# Worked Problems in Binder Design: A Two-Helix Minibinder on a DUF6414 Family Protein

## The starting design and how it sits

The target is a DUF6414 family protein from Coriobacteriaceae; the sequence shown may be one domain of it.

Target sequence: MFRNFVYLNEEALRSYAEQLGIGNGKTIAKKFNLGAKAGLIEAGAEFEPHEQILSLASLYNKFEKALESQPDEYFDFLTGNPDPSTLPPMSIVRFRGTAEVPESFDAIAMIRQYAPMLDGAGMLETEDSGVPKDFLLNLIAKKDAYAPLVMEGLGTPVFSKLDMARFADDDMSLFEELESEEAVFLFKVLSHCDGEQVMVYDPLRDFMKLGRATRRGMKRASGLEEIKIAGPVIKGELIAIYH

The binder is a minibinder of 73 residues, with a short leading loop followed by two helices.

Starting binder sequence: SEPLNMTIPQIKKLMEKISEFIGMLNDAIDEAEELLAKTGSDEVKDDLQRLKMLAIGMAVVYDKLAATVKERQ

Modelled complex:
Amino acid sequence: MFRNFVYLNEEALRSYAEQLGIGNGKTIAKKFNLGAKAGLIEAGAEFEPHEQILSLASLYNKFEKALESQPDEYFDFLTGNPDPSTLPPMSIVRFRGTAEVPESFDAIAMIRQYAPMLDGAGMLETEDSGVPKDFLLNLIAKKDAYAPLVMEGLGTPVFSKLDMARFADDDMSLFEELESEEAVFLFKVLSHCDGEQVMVYDPLRDFMKLGRATRRGMKRASGLEEIKIAGPVIKGELIAIYH
Amino acid sequence: SEPLNMTIPQIKKLMEKISEFIGMLNDAIDEAEELLAKTGSDEVKDDLQRLKMLAIGMAVVYDKLAATVKERQ
Repeated sequence: MFRNFVYLNEEALRSYAEQLGIGNGKTIAKKFNLGAKAGLIEAGAEFEPHEQILSLASLYNKFEKALESQPDEYFDFLTGNPDPSTLPPMSIVRFRGTAEVPESFDAIAMIRQYAPMLDGAGMLETEDSGVPKDFLLNLIAKKDAYAPLVMEGLGTPVFSKLDMARFADDDMSLFEELESEEAVFLFKVLSHCDGEQVMVYDPLRDFMKLGRATRRGMKRASGLEEIKIAGPVIKGELIAIYH
Repeated sequence: SEPLNMTIPQIKKLMEKISEFIGMLNDAIDEAEELLAKTGSDEVKDDLQRLKMLAIGMAVVYDKLAATVKERQ
């Protein structure tokens, strides 16, 4: 089956697949002929066979198939309709829906997307106006950045922090597609947030890195307010998005 | 410097987003100025300066993008 992946968390996928005994194709056999014999160990000449490296897509498909054998830890809303309020923490969930990035983050995301082109074209040369060039570059770089993704279709909103470094540099337009086209989402439940309002992004903290005293003093009327969504909300670690 | 490899519609969309962002920054600057006057906090003073530099920097980028659009038309 061919799938168009929008997002795939390679580190999480490899870790969870390894826990299920999937991955490099040698998990069972690779350690068992490294002898307990002291001579072989002291020689240090023993090499593991070359690992069979699965493509990321093939690894995902095997992982998804293996999840079908884990009914207490895997909840598939494509084939069933369990109550989302009862989903256990650490369980894995698959559902069909749509997603959006909050509108105020779209501006920040777009500025970050074009930053390398702007730099290469000399558009970030701000020293004549008293702003060091590296101030803008360091502030709008994608390092340590996340995108707040809010997913709908499960019957309860699902919130995930997308690590911008794991997302393809040129794929910010794909958020617009997720708003207009259904996709399949696979995520791990981290927690249930039952509060009336759940904060999903704070531009002053998460983008501008302003201090606590400033943020506490400005929350009432800043145009860069905390972005909140109405609870209850499921917080999740996003593993994959595909069509 | 290299030519900006963006179409005019892409540049105009980015300019729209930068303008929106500058508006939000100006509101935050106004709040931070009131907070600094009220508290005298050095942390607020430093953060206010960061907000001002970002707003000025974004305005410079906006103006350079506008000049590029004018040149290409």

These structures and outcomes are all computed, from predicted models judged at the binding interface; none is measured.

The binder's loop runs beside target residues G120, A121 and M123. Its first helix lays L14, I18 and F21 against a greasy target patch around M110, I111 and Y114. Its second helix sets M53 and L54 against target F135, while binder E43 and D47 hydrogen-bond near target G211 to T214. Each step below tests a substitution against the baseline, the best design so far.

## Step 1: L4->M/D47->S

Is this binder improved by L4->M/D47->S, one change in the loop and one in helix 2?

Result: It appears not; predicted binding is about the same, and the baseline stays. L4 packs on target M117, L118, A121 and M123, and M4 keeps only the last two. D47 hydrogen-bonds to T214 and to the backbone of G211; S47 bonds to the backbone of M208 instead. Both replacements keep the general character of the original, one nonpolar and one polar, which may be why little changes.

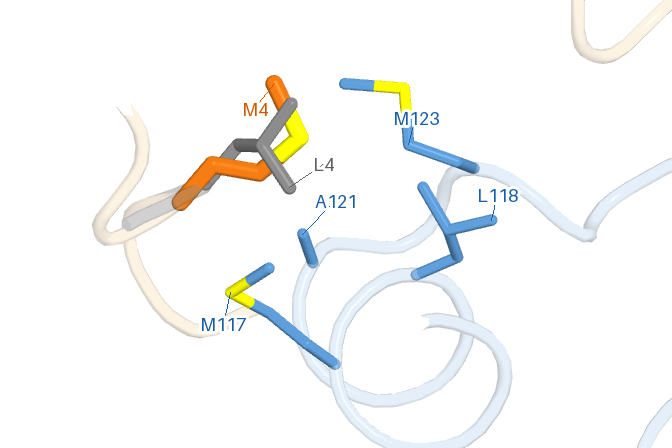
Close-up of L4->M, with the old side chain gray, the new one orange and target residues M117, L118, A121 and M123 blue. In every panel, a dashed line is a polar contact in that particular model; the discussion ignores those that don't recur across predictions.

## Step 2: E2->K

Is the E2->K variant, altered near the start of the loop, a weaker or stronger partner for the target?

Result: Apparently neither; the prediction is level and the baseline is kept. E2 meets target G120 through a hydrogen bond between the two backbones, and K2 makes the same bond. Reversing the side chain's charge leaves that contact intact, so the side chain probably matters little here.

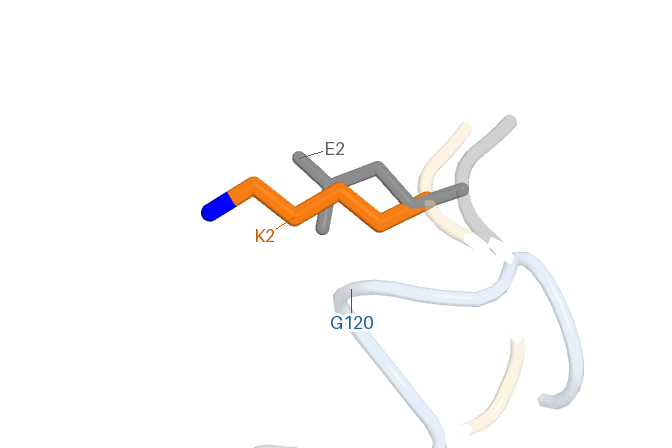
Close-up of E2->K beside target residue G120.

## Step 3: E2->I

In terms of binding, is the E2->I variant an improvement or a regression over the running best?

Result: Neither; it is predicted to perform on par, and the baseline is unchanged. The backbone bond to target G120 survives again, this time with a nonpolar side chain. Acidic, basic and greasy residues all give much the same result, as expected if the backbone does the work.

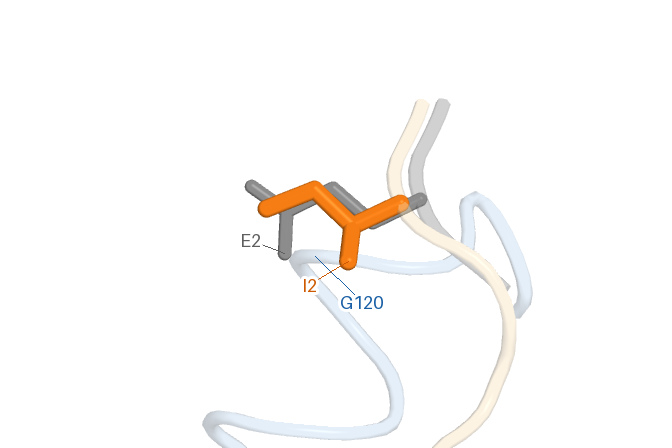
Close-up of E2->I beside target residue G120.

## Step 4: A28->L

Would the A28->L variant, with a larger residue in helix 1, hurt the binder's grip on the target?

Result: No, predicted binding should hold steady; the baseline stays. A28 only grazes target M218 and L224, whereas L28 packs on L204, M208 and M218. Elsewhere, binder M24 loses G223 and R50 loses F135, while M53 gains P132. The new nonpolar contact is perhaps offset by these losses.

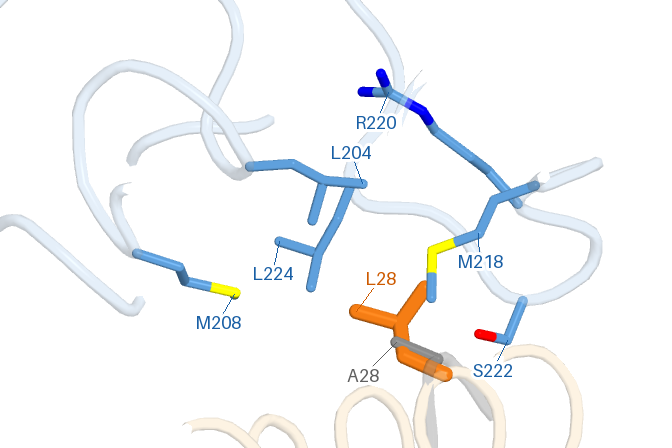
Close-up of A28->L with target residues L204, M208, M218, R220, S222 and L224.

## Step 5: M24->L/V60->I

Is this binder improved by M24->L/V60->I, one substitution in each helix?

Result: It appears not; nothing much changes in the prediction, and the baseline carries on. L24 packs on target G223 and L224 just as M24 does. I60 keeps V60's contact with T126 and adds S129. Both swaps exchange one nonpolar side chain for another, which likely explains the small effect.

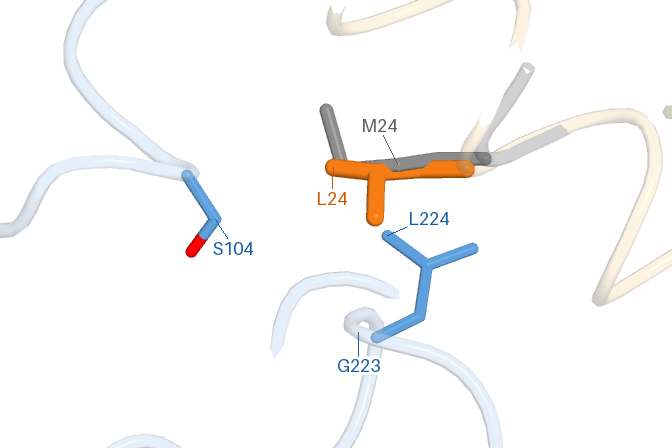
Close-up of M24->L with target residues S104, G223 and L224.

## Step 6: L25->A/E31->R

Is the L25->A/E31->R variant, changed twice in helix 1, a weaker or stronger partner for the target?

Result: Apparently neither, by prediction, so the baseline remains. L25 packs on target M208, and the smaller A25 hardly reaches it. E31 packs on M218 and hydrogen-bonds to the backbone of A221; R31 keeps only the packing. Contacts are lost without a predicted penalty, and the contacts do not explain why.

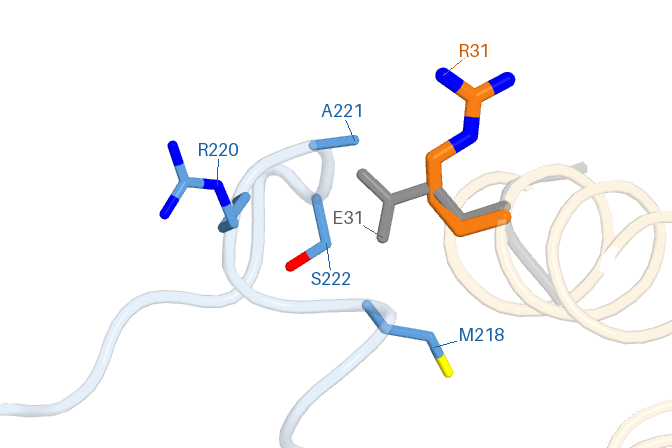
Close-up of E31->R with target residues M218, R220, A221 and S222.

## Step 7: M24->Q/E31->Q

In terms of binding, is the M24->Q/E31->Q variant an improvement or a regression over the running best?

Result: Neither; it is predicted to be on par, and the baseline holds. Q24 still packs on target G223 and L224 and adds a hydrogen bond to the backbone of S222. Q31 gives up E31's contacts with M218 and A221 for packing on K219 and a bond to its backbone. The polar contacts are largely exchanged, which may leave the balance even.

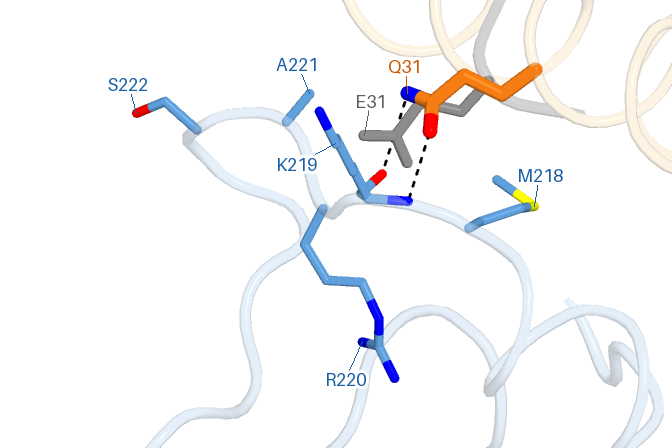
Close-up of E31->Q with target residues M218, K219, R220, A221 and S222.

## Step 8: E31->W/M58->F

Would the E31->W/M58->F variant, with an aromatic residue placed in each helix, hurt the binder's grip on the target?

Result: No, predicted binding should hold steady, and the baseline is retained. W31 packs on target T214, G217 and M218, and hydrogen-bonds to the backbone of G217. F58 extends M58's contact with I111 to L136, I140 and F207. However, binder L35 loses T214 and G217, two residues W31 now covers, so the large ring may partly replace contacts already present.

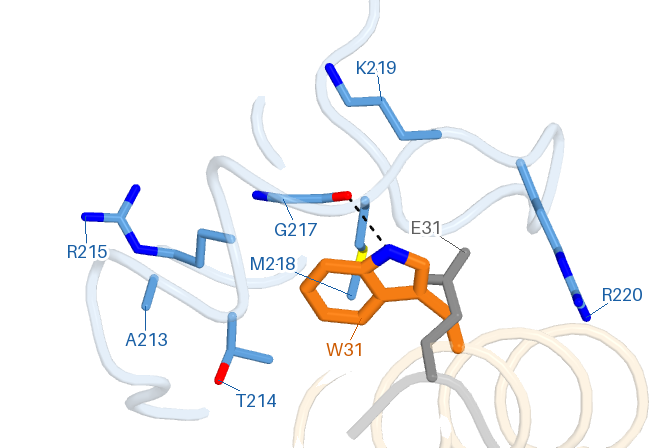
Close-up of E31->W with target residues A213, T214, R215, G217, M218, K219 and R220.

## Step 9: N5->I

Is this binder improved by N5->I, a polar-to-nonpolar change in the loop?

Result: It appears not; the prediction is about level, and the baseline stays. N5 touches target M117 only marginally, and I5 does no better. With so little contact either way, the side chain probably has little to contribute.

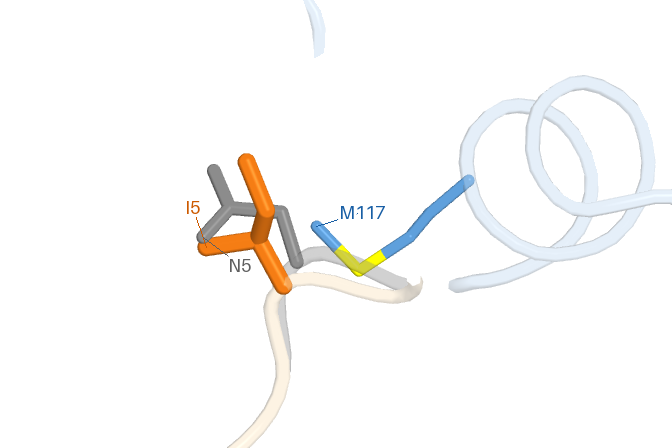
Close-up of N5->I beside target residue M117.

## Step 10: L14->Y/M58->L

Is the L14->Y/M58->L variant a weaker or stronger partner for the target?

Result: Apparently neither, in the prediction; the baseline is kept. Y14 holds all of L14's packing, on target M110, I111, Y114 and L118, and adds a hydrogen bond to the backbone of I111. L58 keeps I111 and gains L136. Against this, binder K17 loses A107 and L54 loses F135, which may cancel the gains.

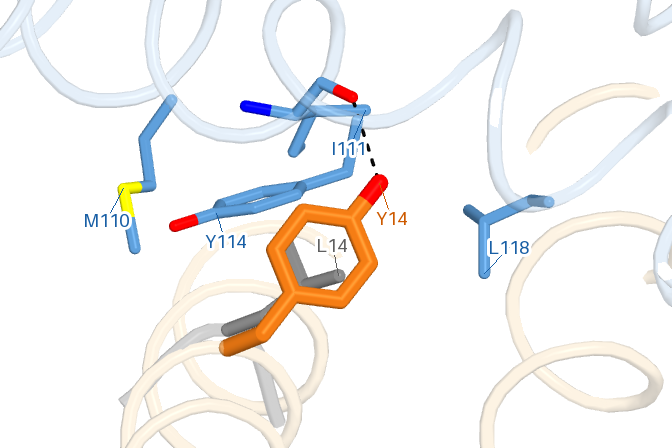
Close-up of L14->Y with target residues M110, I111, Y114 and L118.

## Step 11: E34->L

In terms of binding, is the E34->L variant, altered in helix 1, an improvement or a regression over the running best?

Result: Neither; it is predicted to perform on par, so the baseline is unchanged. In this baseline E34 has no steady contact with the target, and L34 finds none. A nonpolar side chain that meets no surface is unlikely to add much.

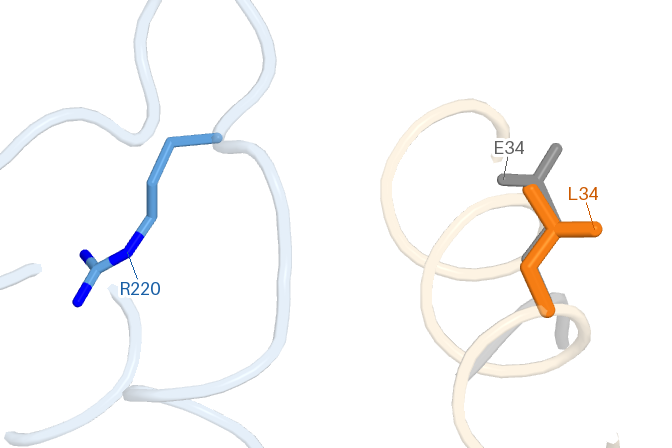
Close-up of E34->L near target residue R220.

## Step 12: M24->E

Would the M24->E variant hurt the binder's grip on the target?

Result: No, predicted binding should hold steady; the baseline stays. E24 keeps the packing on target L224 but loses G223, while binder M53 gains P132. Leucine, glutamine and glutamate have now all been tried at position 24 without a clear shift, which suggests a tolerant site.

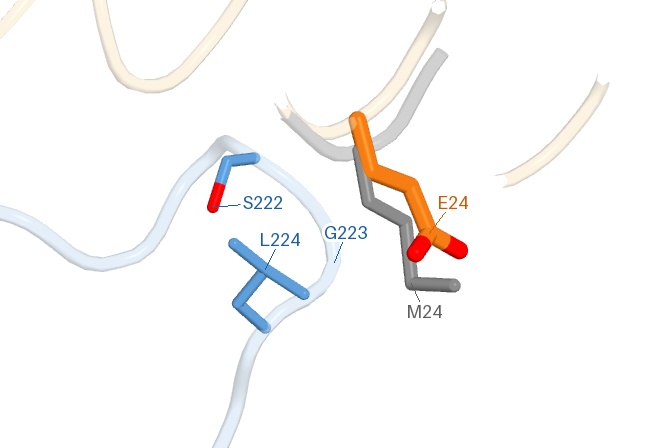
Close-up of M24->E with target residues S222, G223 and L224.

## Step 13: R50->M

Is this binder improved by R50->M, a charged-to-nonpolar change in helix 2?

Result: It appears so; predicted binding is better, and R50->M joins the baseline. R50 packs on target F135 and hydrogen-bonds to the backbone of M208. M50 gives up that bond but packs on both residues. An uncharged, nonpolar side chain probably suits these two greasy neighbors better.

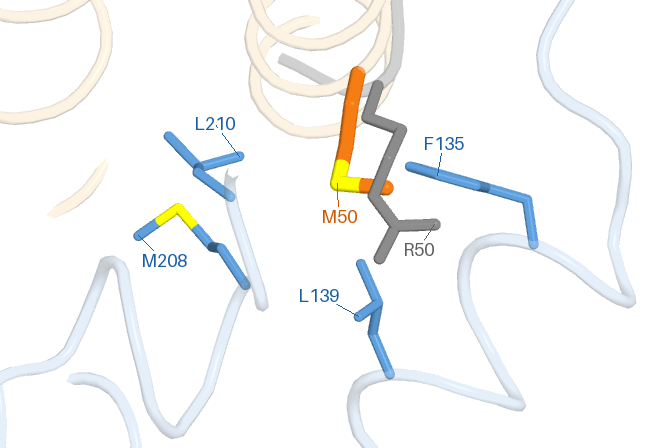
Close-up of R50->M with target residues F135, L139, M208 and L210.

## Step 14: V44->T

Is the V44->T variant, near the start of helix 2, a weaker or stronger partner for the target?

Result: Weaker, it appears from the prediction; the baseline, now carrying M50, stays. V44 packs on target T214, and T44 hydrogen-bonds to it instead. Meanwhile, the salt bridge between binder E34 and target R220, present in this baseline, disappears. Losing that charge pairing may outweigh the new bond.

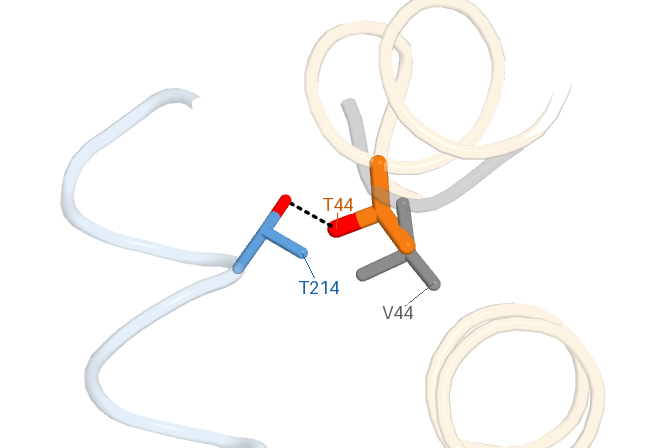
Close-up of V44->T beside target residue T214.

## Step 15: A32->R

In terms of binding, is the A32->R variant, in helix 1, an improvement or a regression over the running best?

Result: A regression, and a large one by prediction; the baseline is kept. A32 just grazes target M218, while R32 packs on T214 and M218. Yet the E34 salt bridge with R220 is lost, along with K17's contact with A107 and E43's bond to the backbone of A213. A long, charged side chain probably does not suit this close spot.

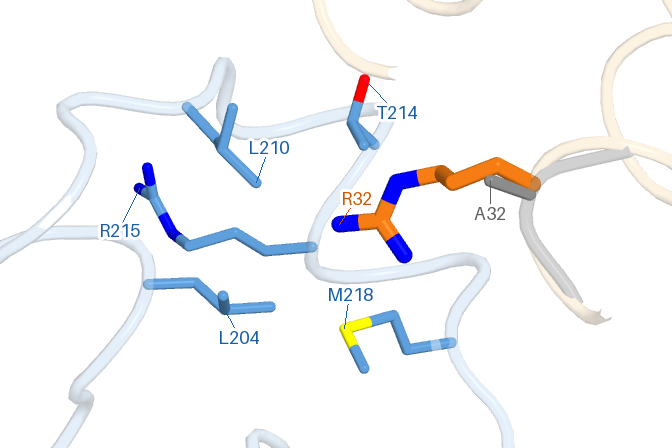
Close-up of A32->R with target residues L204, L210, T214, R215 and M218.

## Step 16: E20->L/V44->T

Would the E20->L/V44->T variant, which pairs a helix 1 change with the threonine of step 14, hurt the binder's grip on the target?

Result: No, it would improve it, by prediction, and both substitutions enter the baseline. E20 has no steady contact, whereas L20 packs on target E103. T44 again hydrogen-bonds to T214. Since V44->T alone is predicted to be worse, the gain depends on E20->L being present, though E20->L is never tested alone. Removing a negative charge near acidic E103 may help.

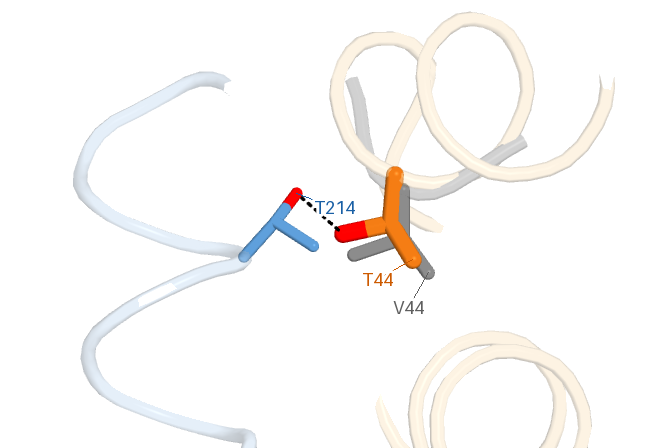
Close-up of V44->T, from the E20->L/V44->T variant, beside target residue T214.

## The final design

The overall best is the design from step 16, which carries E20->L, V44->T and R50->M. It is predicted to bind far better than the starting design.

Final binder sequence: SEPLNMTIPQIKKLMEKISLFIGMLNDAIDEAEELLAKTGSDETKDDLQMLKMLAIGMAVVYDKLAATVKERQ

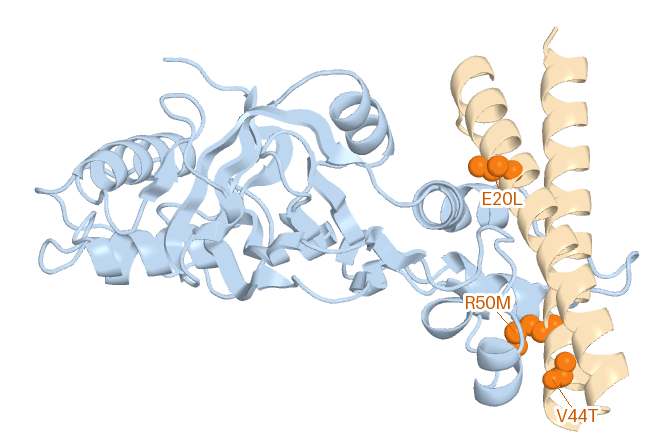
The whole final complex, with the target pale blue, the binder pale orange and the side chains that differ from the start shown as orange spheres.

## What this target wants from a binder

The predictions favor a nonpolar core. In helix 1, L14, I18 and F21 cover the target's I111 and its neighbors; tyrosine also seems acceptable at 14, though it was tried only alongside M58->L. In helix 2, M50, M53 and L54 meet F135, and position 50 gives the clearest lesson: methionine is favored over arginine.

Polar groups belong at the edges. In the final model, E43 and D47 hydrogen-bond around G211 to T214, and E34 pairs with R220. That pairing is worth protecting, since it is missing in both variants predicted to be worse. L20 beside E103 looks useful, but only in combination with T44.

Positions 2 and 24 tolerate varied side chains. Position 31 seems to as well, though each change there came with another. The main thing to avoid is a long, charged residue at position 32, where small alanine is favored. V44->T is best avoided on its own.